# Antibody substitutions against a PadR family regulator

The target is a PadR family transcriptional regulator from Halobacteriales.

Target sequence: MPDLTALQRDILFAVAGLDSPNGQEIRRELAETQGRNVLSGHIYITLGQLVDKGLITKRARDGRSNEYSLTDRGDRWLRDRLQWEDAYVSLKRVEGV

Starting antibody, numbered sequentially along each chain: VH: EVQLVESGGGLVQPGGSLRLSCAASGFTINDYRMHWVRQAPGKGLEWVAYINPEKGNTYYADSVKGRFTISADTSKNTAYLQMNSLRAEDTAVYYCARNLQRSPSRRSYFAYWGQGTLVTVSS VL: DIQMTQSPSSLSASVGDRVTITCRASQSVFLAVAWYQQKPGKAPKLLIYSASNLQSGVPSRFSGSRSGTDFTLTISSLQPEDFATYYCQQNWANKPITFGQGTKVEIK

Predicted complex (target, then binder):
Amino acid sequence: MPDLTALQRDILFAVAGLDSPNGQEIRRELAETQGRNVLSGHIYITLGQLVDKGLITKRARDGRSNEYSLTDRGDRWLRDRLQWEDAYVSLKRVEGV
Amino acid sequence: EVQLVESGGGLVQPGGSLRLSCAASGFTINDYRMHWVRQAPGKGLEWVAYINPEKGNTYYADSVKGRFTISADTSKNTAYLQMNSLRAEDTAVYYCARNLQRSPSRRSYFAYWGQGTLVTVSS
Amino acid sequence: DIQMTQSPSSLSASVGDRVTITCRASQSVFLAVAWYQQKPGKAPKLLIYSASNLQSGVPSRFSGSRSGTDFTLTISSLQPEDFATYYCQQNWANKPITFGQGTKVEIK
């Protein structure tokens, strides 16, 4: 698994969990769900890093702002990360009787 | 009360076209991803397409890509499925479904369904 | 594409029985699974989302669980109104949405 900074990881999760987000939608999501106020410049630098790593793709939308989506490689990174976390932190589950 | 009412189904020859409508009430479709799901007679469920009306982005199952077009008219609170180049294997009941969560979420759980409209593709 | 393999294809049970239906994903989908109930001539009804969360208005005898790529729908005490076909569905990230082939539950 490529090593990611905390911000790279959290932005990657936001791209996966939102429907084709732009950079400001991602920034808002982090603020709303984590209370994390990331400067716009840092968001776009980090998105560029994720594009360079091949984890997300960037696409122009109506000429105003770019939207982002997960690549197959980004999908695999998230899937592998969640499986790894599941070994250490148990999420609530219902055991049948 | 959330309601979805499909219409526009019927009998059509192979290679023909048909347009389905999904009239929504009790919510604003601009707020939710809208889906089409079909079920061939005696068979299981198959997802067809979705639209995010707010953003206008769409996604299609490979089986219909290039032949079907999903759209929405938020002023009429209605989603549409334009079906072209129809084949016998497109014969099914077509359901309109609303996503559980509001449109920013990508999660796709079908919380509300219409009654379905039958499309029969036969010579 | 991610395939959902559902088992059994059908079963018969008595009122009051505990019923278990299993769905296996061909790839990890973490918690991105839903379960639906469909009665003849009706649209499907959402029972469970995110593997284990009960949808509003669904009786508490229905539950869902996950073990790796295996997902389970359990009916703790089968009622006459529970005779139906049940479908699992995955919705992982950017993958096409897919359903299991269904399990028909018949009441003896």

Every structure here, and every gain, loss or tie in binding, is a computational estimate rather than a measurement.

## CDR-H2 and the light-chain contacts

What would you expect from heavy N57→V + light W92→I? In the starting design, our first reference, heavy N57 hydrogen-bonds to target D19, while light W92 hydrogen-bonds to target D75 and packs against D75, R79 and L82.

Expect weaker binding. The pose shifts, the valine only grazes target D19 and S20, and the isoleucine finds no lasting contact. Neither side chain can hydrogen-bond, and isoleucine lacks tryptophan's broad face, so either may contribute to the loss.

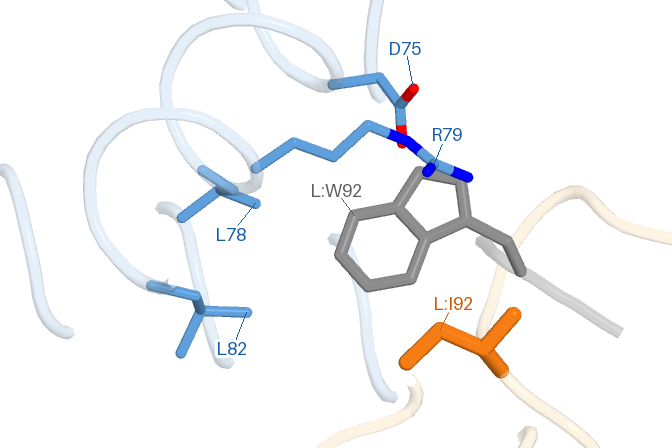
Light W92→I beside target D75, L78, R79 and L82, with the old side chain gray, the new one orange and target residues blue. Each close-up shows one of several predicted models, with close polar atoms joined by dashes; a bond that most other predictions lack is treated as absent in the text.

Does heavy K55→P + light L31→R increase binding, decrease it or leave it unchanged? Heavy K55 hydrogen-bonds to the backbone of target S20 and forms a salt bridge with E25, though it lies near the positive R61. Light L31 rests on target L91.

Predicted binding decreases sharply, and no reliable pose emerges. Proline removes the charge and constrains the loop, while arginine brings charge to a hydrophobic contact. Either could be responsible.

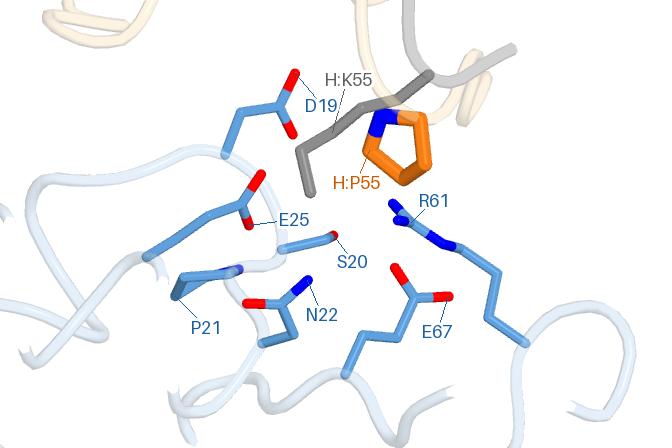
Heavy K55→P, overlaid on the reference pose, near target S20, E25, R61 and E67.

Is the mutant heavy K55→Q + light S28→G likely to keep, gain or lose binding? The same lysine is replaced, along with a serine whose backbone hydrogen-bonds to target R79.

It is likely to lose a great deal, again with no convincing pose. Glutamine cannot form a salt bridge, which suggests that the charge matters, although glycine might also loosen CDR-L1.

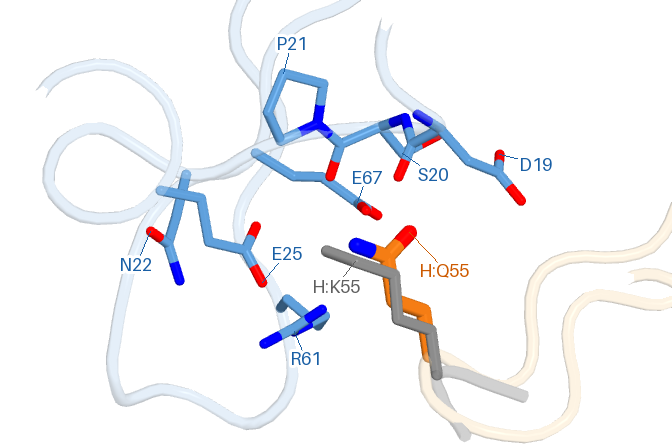
Heavy K55→Q, overlaid on the reference pose, near target S20, E25, R61 and E67.

## CDR-H3 and the rim of the interface

Is binding better after heavy R33→Q + heavy S105→R, or not? Heavy R33 only brushes target D19, and heavy S105 only brushes G17.

Better, the prediction says, and this mutant becomes the reference. Heavy R105 forms a salt bridge with target E29, and its neighbors P104 and R106 gain packing on target L18 and D19. Heavy Q33 still hardly meets D19. Reaching the acidic helix is the likeliest explanation, though the substitutions are not tested apart.

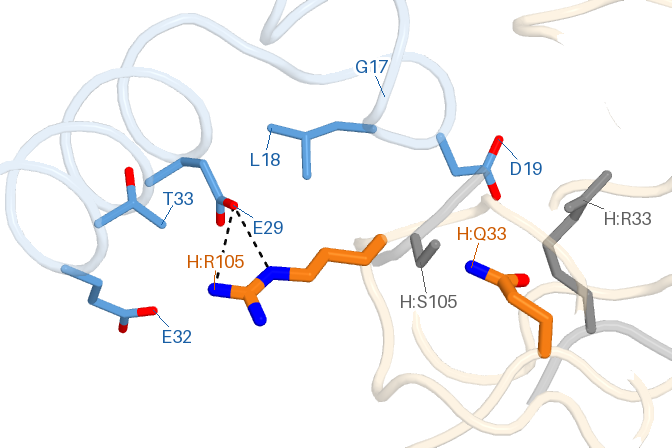
Heavy S105→R and R33→Q with target G17, L18, D19, E29 and E32.

What should light S28→T + light A93→S do? Light S28 has its backbone bond to target R79, and light A93 sits just within reach of target A16, L70 and D75.

Expect roughly unchanged binding, so the reference stays. Threonine keeps the backbone bond and adds packing on target R79, while serine remains as marginal as alanine.

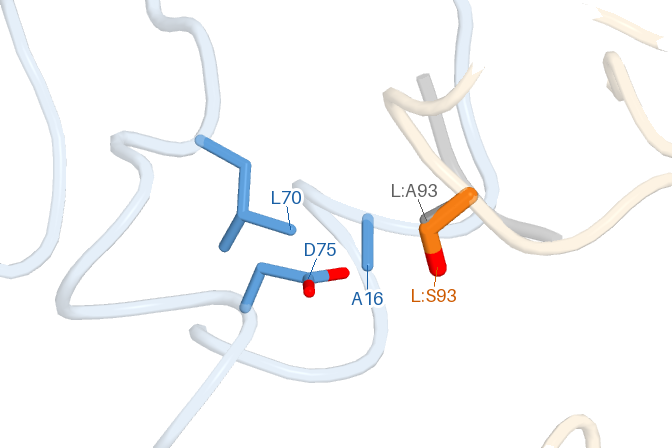
Light A93→S near target A16, L70 and D75.

How would you classify light S28→W + light K95→Y: an increase, a decrease or no change? Besides the serine facing target R79, this replaces a lysine that forms a salt bridge with target D72.

The estimate is essentially unchanged, and neither substitution is kept. Tryptophan preserves the backbone bond and spreads over target R79, Q83 and D86, but tyrosine gives up the salt bridge and only skims D75 and R79. Gain and loss may cancel, or both may be small.

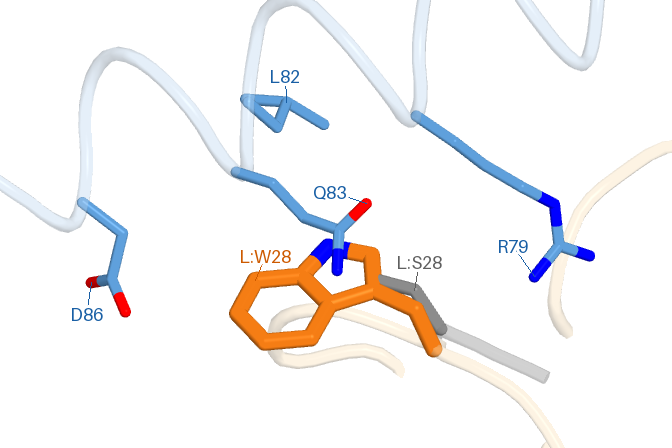
Light S28→W beside target R79, L82, Q83 and D86.

Will heavy Y50→L + heavy P104→I keep, gain or lose binding? Heavy Y50 is scarcely in contact with target D19 at this stage. Heavy P104 packs on target L18 and makes a backbone-to-backbone hydrogen bond with D19.

It is likely to keep it, and the reference stands. Isoleucine reproduces both of proline's contacts, suggesting that the ring is dispensable. The leucine makes no stable contact, and heavy R106 loses some packing.

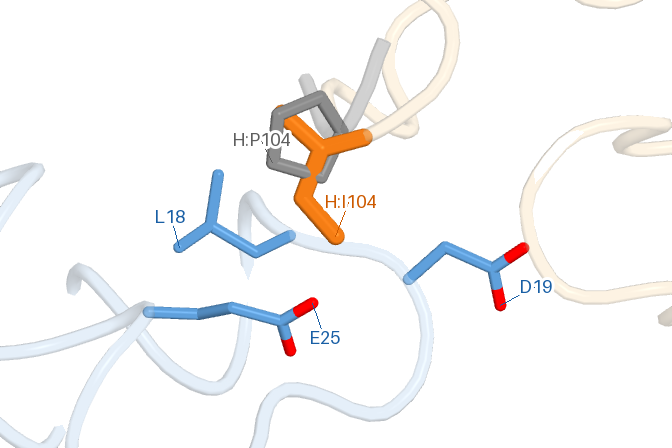
Heavy P104→I beside target L18, D19 and E25.

Is binding better with heavy L100→P + heavy R107→G? Both lie in CDR-H3, where L100 has no lasting target contact and R107 just grazes target G17.

Yes, it is predicted to be better, and this becomes the reference. Neither new residue holds the target, but contacts shift around them. Heavy R106 gains a hydrogen bond to the backbone of target A16, heavy P104 packs on E25 and heavy K55 on S20, while heavy Y59 loses a bond to D19. Proline and glycine may favor a loop shape that fits better.

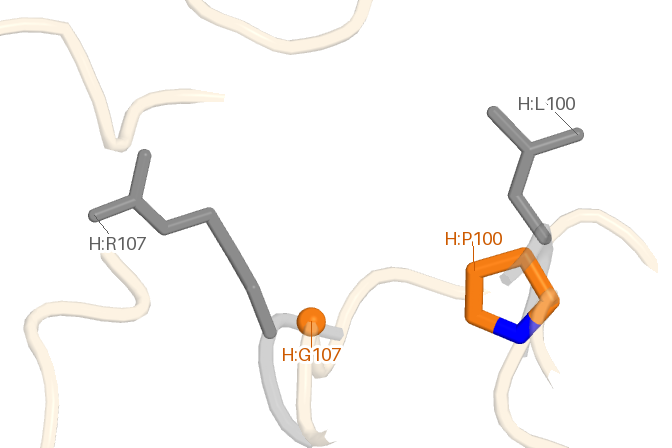
Heavy R107→G and L100→P, with no target residue close enough to draw.

## Around target D19, D75 and the acidic helix

What would you expect of heavy K55→L + heavy R106→F? Heavy K55 now forms salt bridges with target E25 and E67, alongside contacts with D19, S20 and R61. Heavy R106 hydrogen-bonds to the backbone of target A16, G17 and L18.

Expect much weaker binding, with no dependable pose, so the reference is retained. Hydrophobic side chains cannot supply those salt bridges or side-chain hydrogen bonds. Every mutant lacking heavy K55 has fared this way, though each carries another substitution.

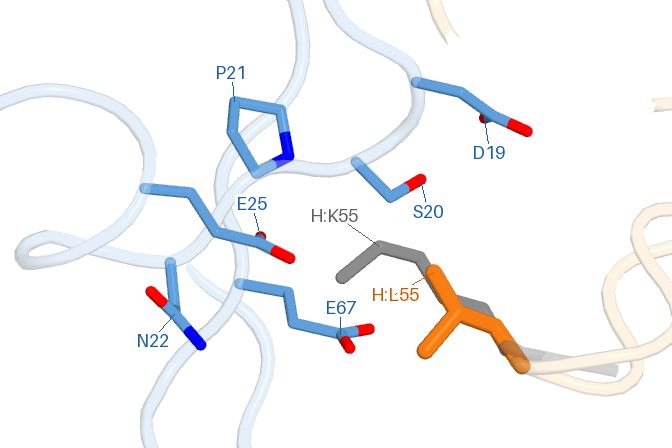
Heavy K55→L, overlaid on the reference pose, near target D19, S20, E25 and E67.

Does heavy N99→P + light K95→R raise binding, lower it or leave it alone? Heavy N99 has no regular contact with the target. In the current reference, light K95 has no salt bridge and lies near the like charge of target R79.

Predicted binding rises, making this the new reference. Light R95 remains near target R79 but forms a salt bridge with D75, and heavy Q33 gains a hydrogen bond to D19. Arginine's reach may help, as may stiffening of CDR-H3 by the proline, which stays off the target.

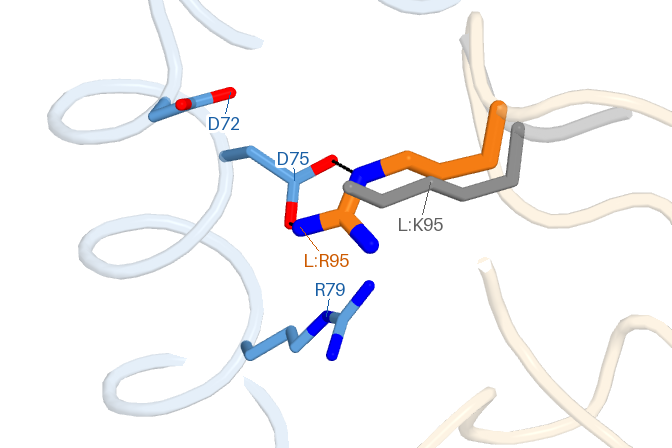
Light K95→R among target D72, D75 and R79.

Should heavy S108→Y + heavy F110→E keep, gain or lose binding? Neither original residue touches the target consistently.

It should keep about the same predicted binding, and it is not carried forward. Tyrosine just reaches target A16 and G17, and glutamate makes no contact, so the interface probably changes little.

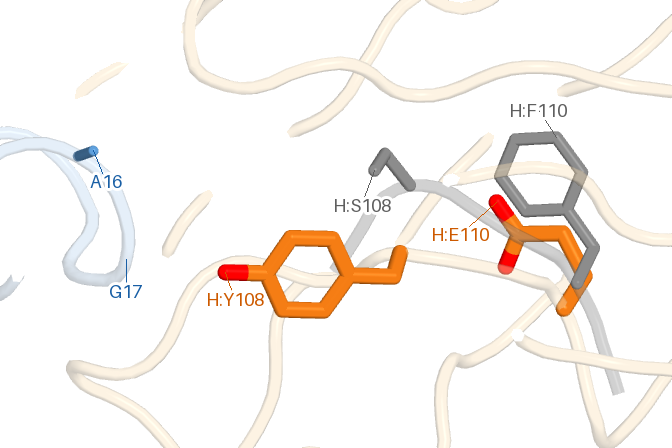
Heavy S108→Y and F110→E, shown with target A16 and G17.

Is binding better after heavy Y50→E + light W92→D, or not? Heavy Y50 now packs on target D19 and hydrogen-bonds to it. Light W92 bonds to target D75 and lies across D75, L78, R79 and L82.

No, it is predicted to be worse, and the reference stays. The aspartate forms a salt bridge with target R79, but tryptophan's packing is gone and the glutamate makes no stable contact. The pose shifts, and heavy R106 loses its bonds to target A16 and L18. Placing acids near target D19 and D75 may add repulsion.

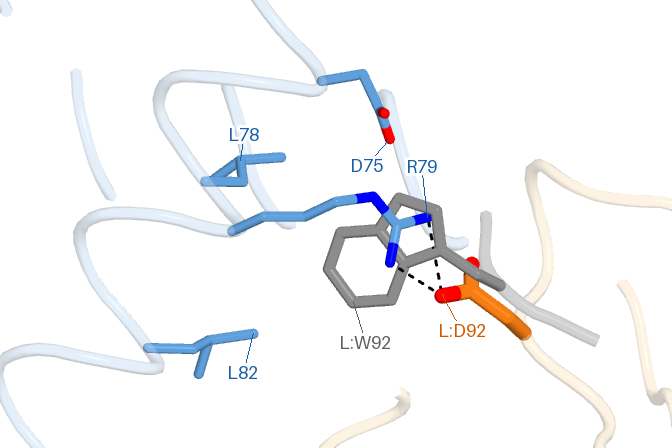
Light W92→D beside target D75, L78, R79 and L82.

What would you expect if those same contacts were handed to positive residues, with heavy Y50→K + light W92→R?

Expect weaker binding again, leaving the reference in place. The arginine pairs with target D75 and packs on R79, whose charge it shares, but misses L78 and L82. The lysine does not engage target D19, and heavy N57 loses its bond there. Since neither charge helps, the aromatic shape of one or both original residues probably matters.

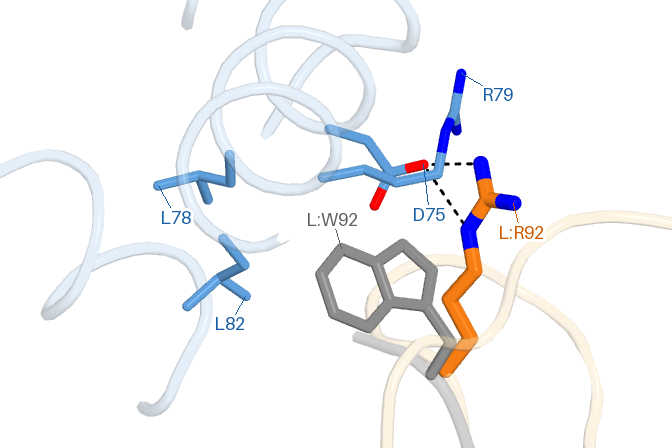
Light W92→R beside target D75, L78, R79 and L82.

Is binding increased, decreased or unchanged by heavy R105→Y + light S28→L? Heavy R105 packs on target L18 and forms salt bridges with E29 and E32. Light S28 still bonds to target R79 through its backbone.

It is greatly decreased in the prediction, and the mutant is set aside. Tyrosine packs on target L18 and E29 and hydrogen-bonds to E29, but the salt bridges disappear. Leucine keeps the backbone bond and touches target Q83. Because light position 28 tolerated threonine and tryptophan, the lost charge is the likelier cause.

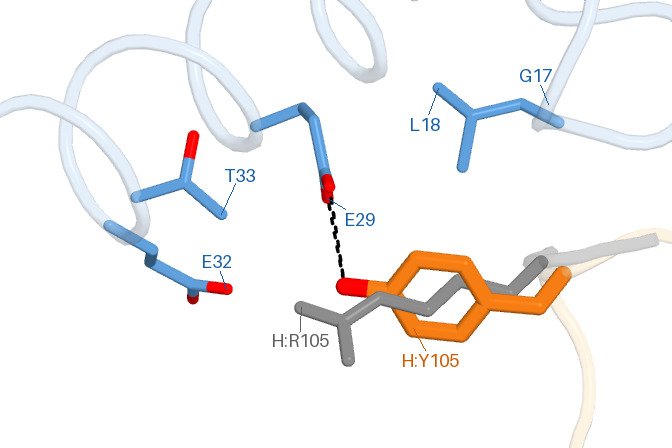
Heavy R105→Y with target L18, E29 and E32.

## Loop positions bordering the interface

Would heavy S103→T + light V29→I keep, gain or lose binding? Neither starting residue holds a contact with the target.

It would probably keep it, so the reference remains. Both new side chains stay clear of the target. Heavy N57 trades its bond to target D19 for one to R61, with no evident net effect.

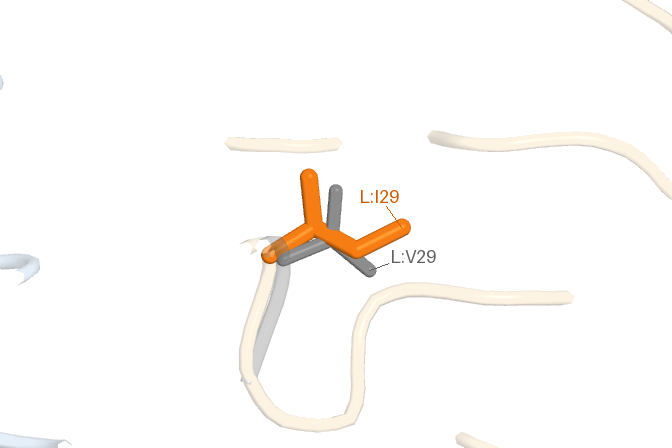
Light V29→I, with no target residue close enough to draw.

Is binding better with heavy S103→T + light A32→Q? Like the serine, light A32 has no persistent target contact.

Not better: the estimate is about the same, and neither substitution is kept. The new residues also fail to engage the target, while heavy N57 switches from target D19 to S20. That asparagine seems able to accept different partners.

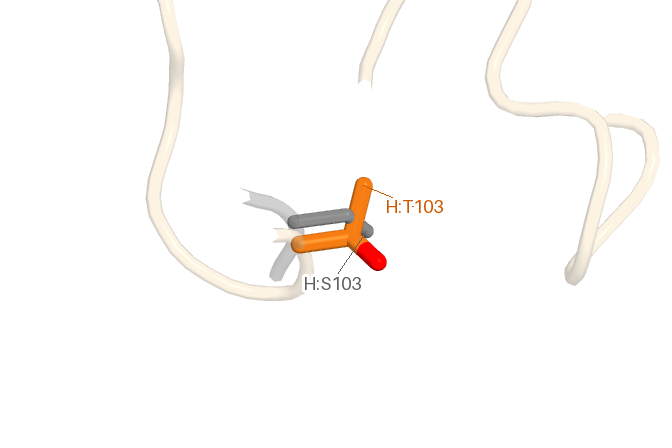
Heavy S103→T, with no target residue close enough to draw.

What would you expect from light V33→L + light A93→V? Light V33 stays off the target, and light A93 lightly brushes target A16 and L70.

Expect roughly unchanged binding, with the reference retained. The leucine makes no contact, and the new valine packs on target A16, apparently too small an addition to matter.

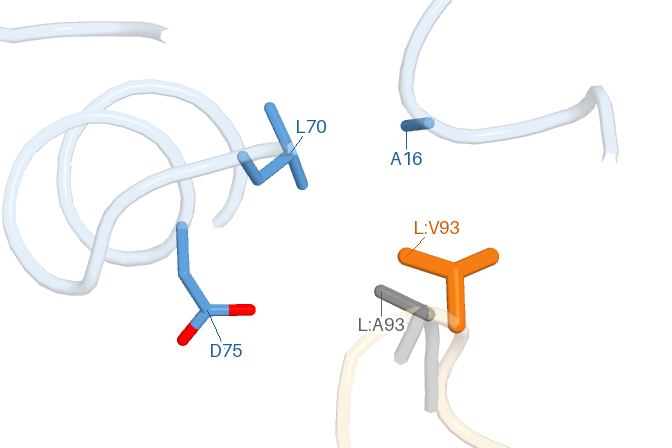
Light A93→V near target A16, L70 and D75.

## What this target wants from a binder

The best design carries heavy R33→Q + N99→P + L100→P + S105→R + R107→G and light K95→R. It is predicted to bind far better than the starting antibody, with a confidently modelled interface.

Its sequence: VH: EVQLVESGGGLVQPGGSLRLSCAASGFTINDYQMHWVRQAPGKGLEWVAYINPEKGNTYYADSVKGRFTISADTSKNTAYLQMNSLRAEDTAVYYCARPPQRSPRRGSYFAYWGQGTLVTVSS VL: DIQMTQSPSSLSASVGDRVTITCRASQSVFLAVAWYQQKPGKAPKLLIYSASNLQSGVPSRFSGSRSGTDFTLTISSLQPEDFATYYCQQNWANRPITFGQGTKVEIK

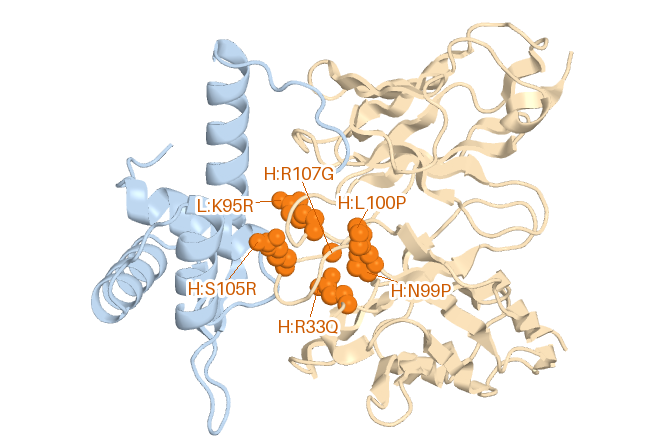
The whole final complex, with the target pale blue, the binder pale orange and side chains that differ from the start as orange spheres.

The predictions favor long, positive side chains facing the target's acids: heavy K55 at E25 and E67, heavy R105 at E29 and E32, and light R95 at D75. Light framework R66 also pairs with target D86, though it was never varied.

At target D19 they favor neutral hydrogen-bond donors, supplied by heavy Q33, Y50, N52 and N57. Heavy P104 and R106 grip the neighboring target backbone from A16 to D19, perhaps helped by the prolines and glycine that shape CDR-H3. The target helix bearing D75, L78, R79 and L82 suits a broad aromatic residue, light W92, with light F30 covering target L82 and L91.

Since substitutions came in pairs, individual credit remains an inference. With that caution, the predictions argue against removing the charge at heavy 55 or 105, replacing light W92 with an aliphatic or charged residue, or putting a charge at heavy 50. Extra packing at light 28 or 93 brings no clear predicted gain.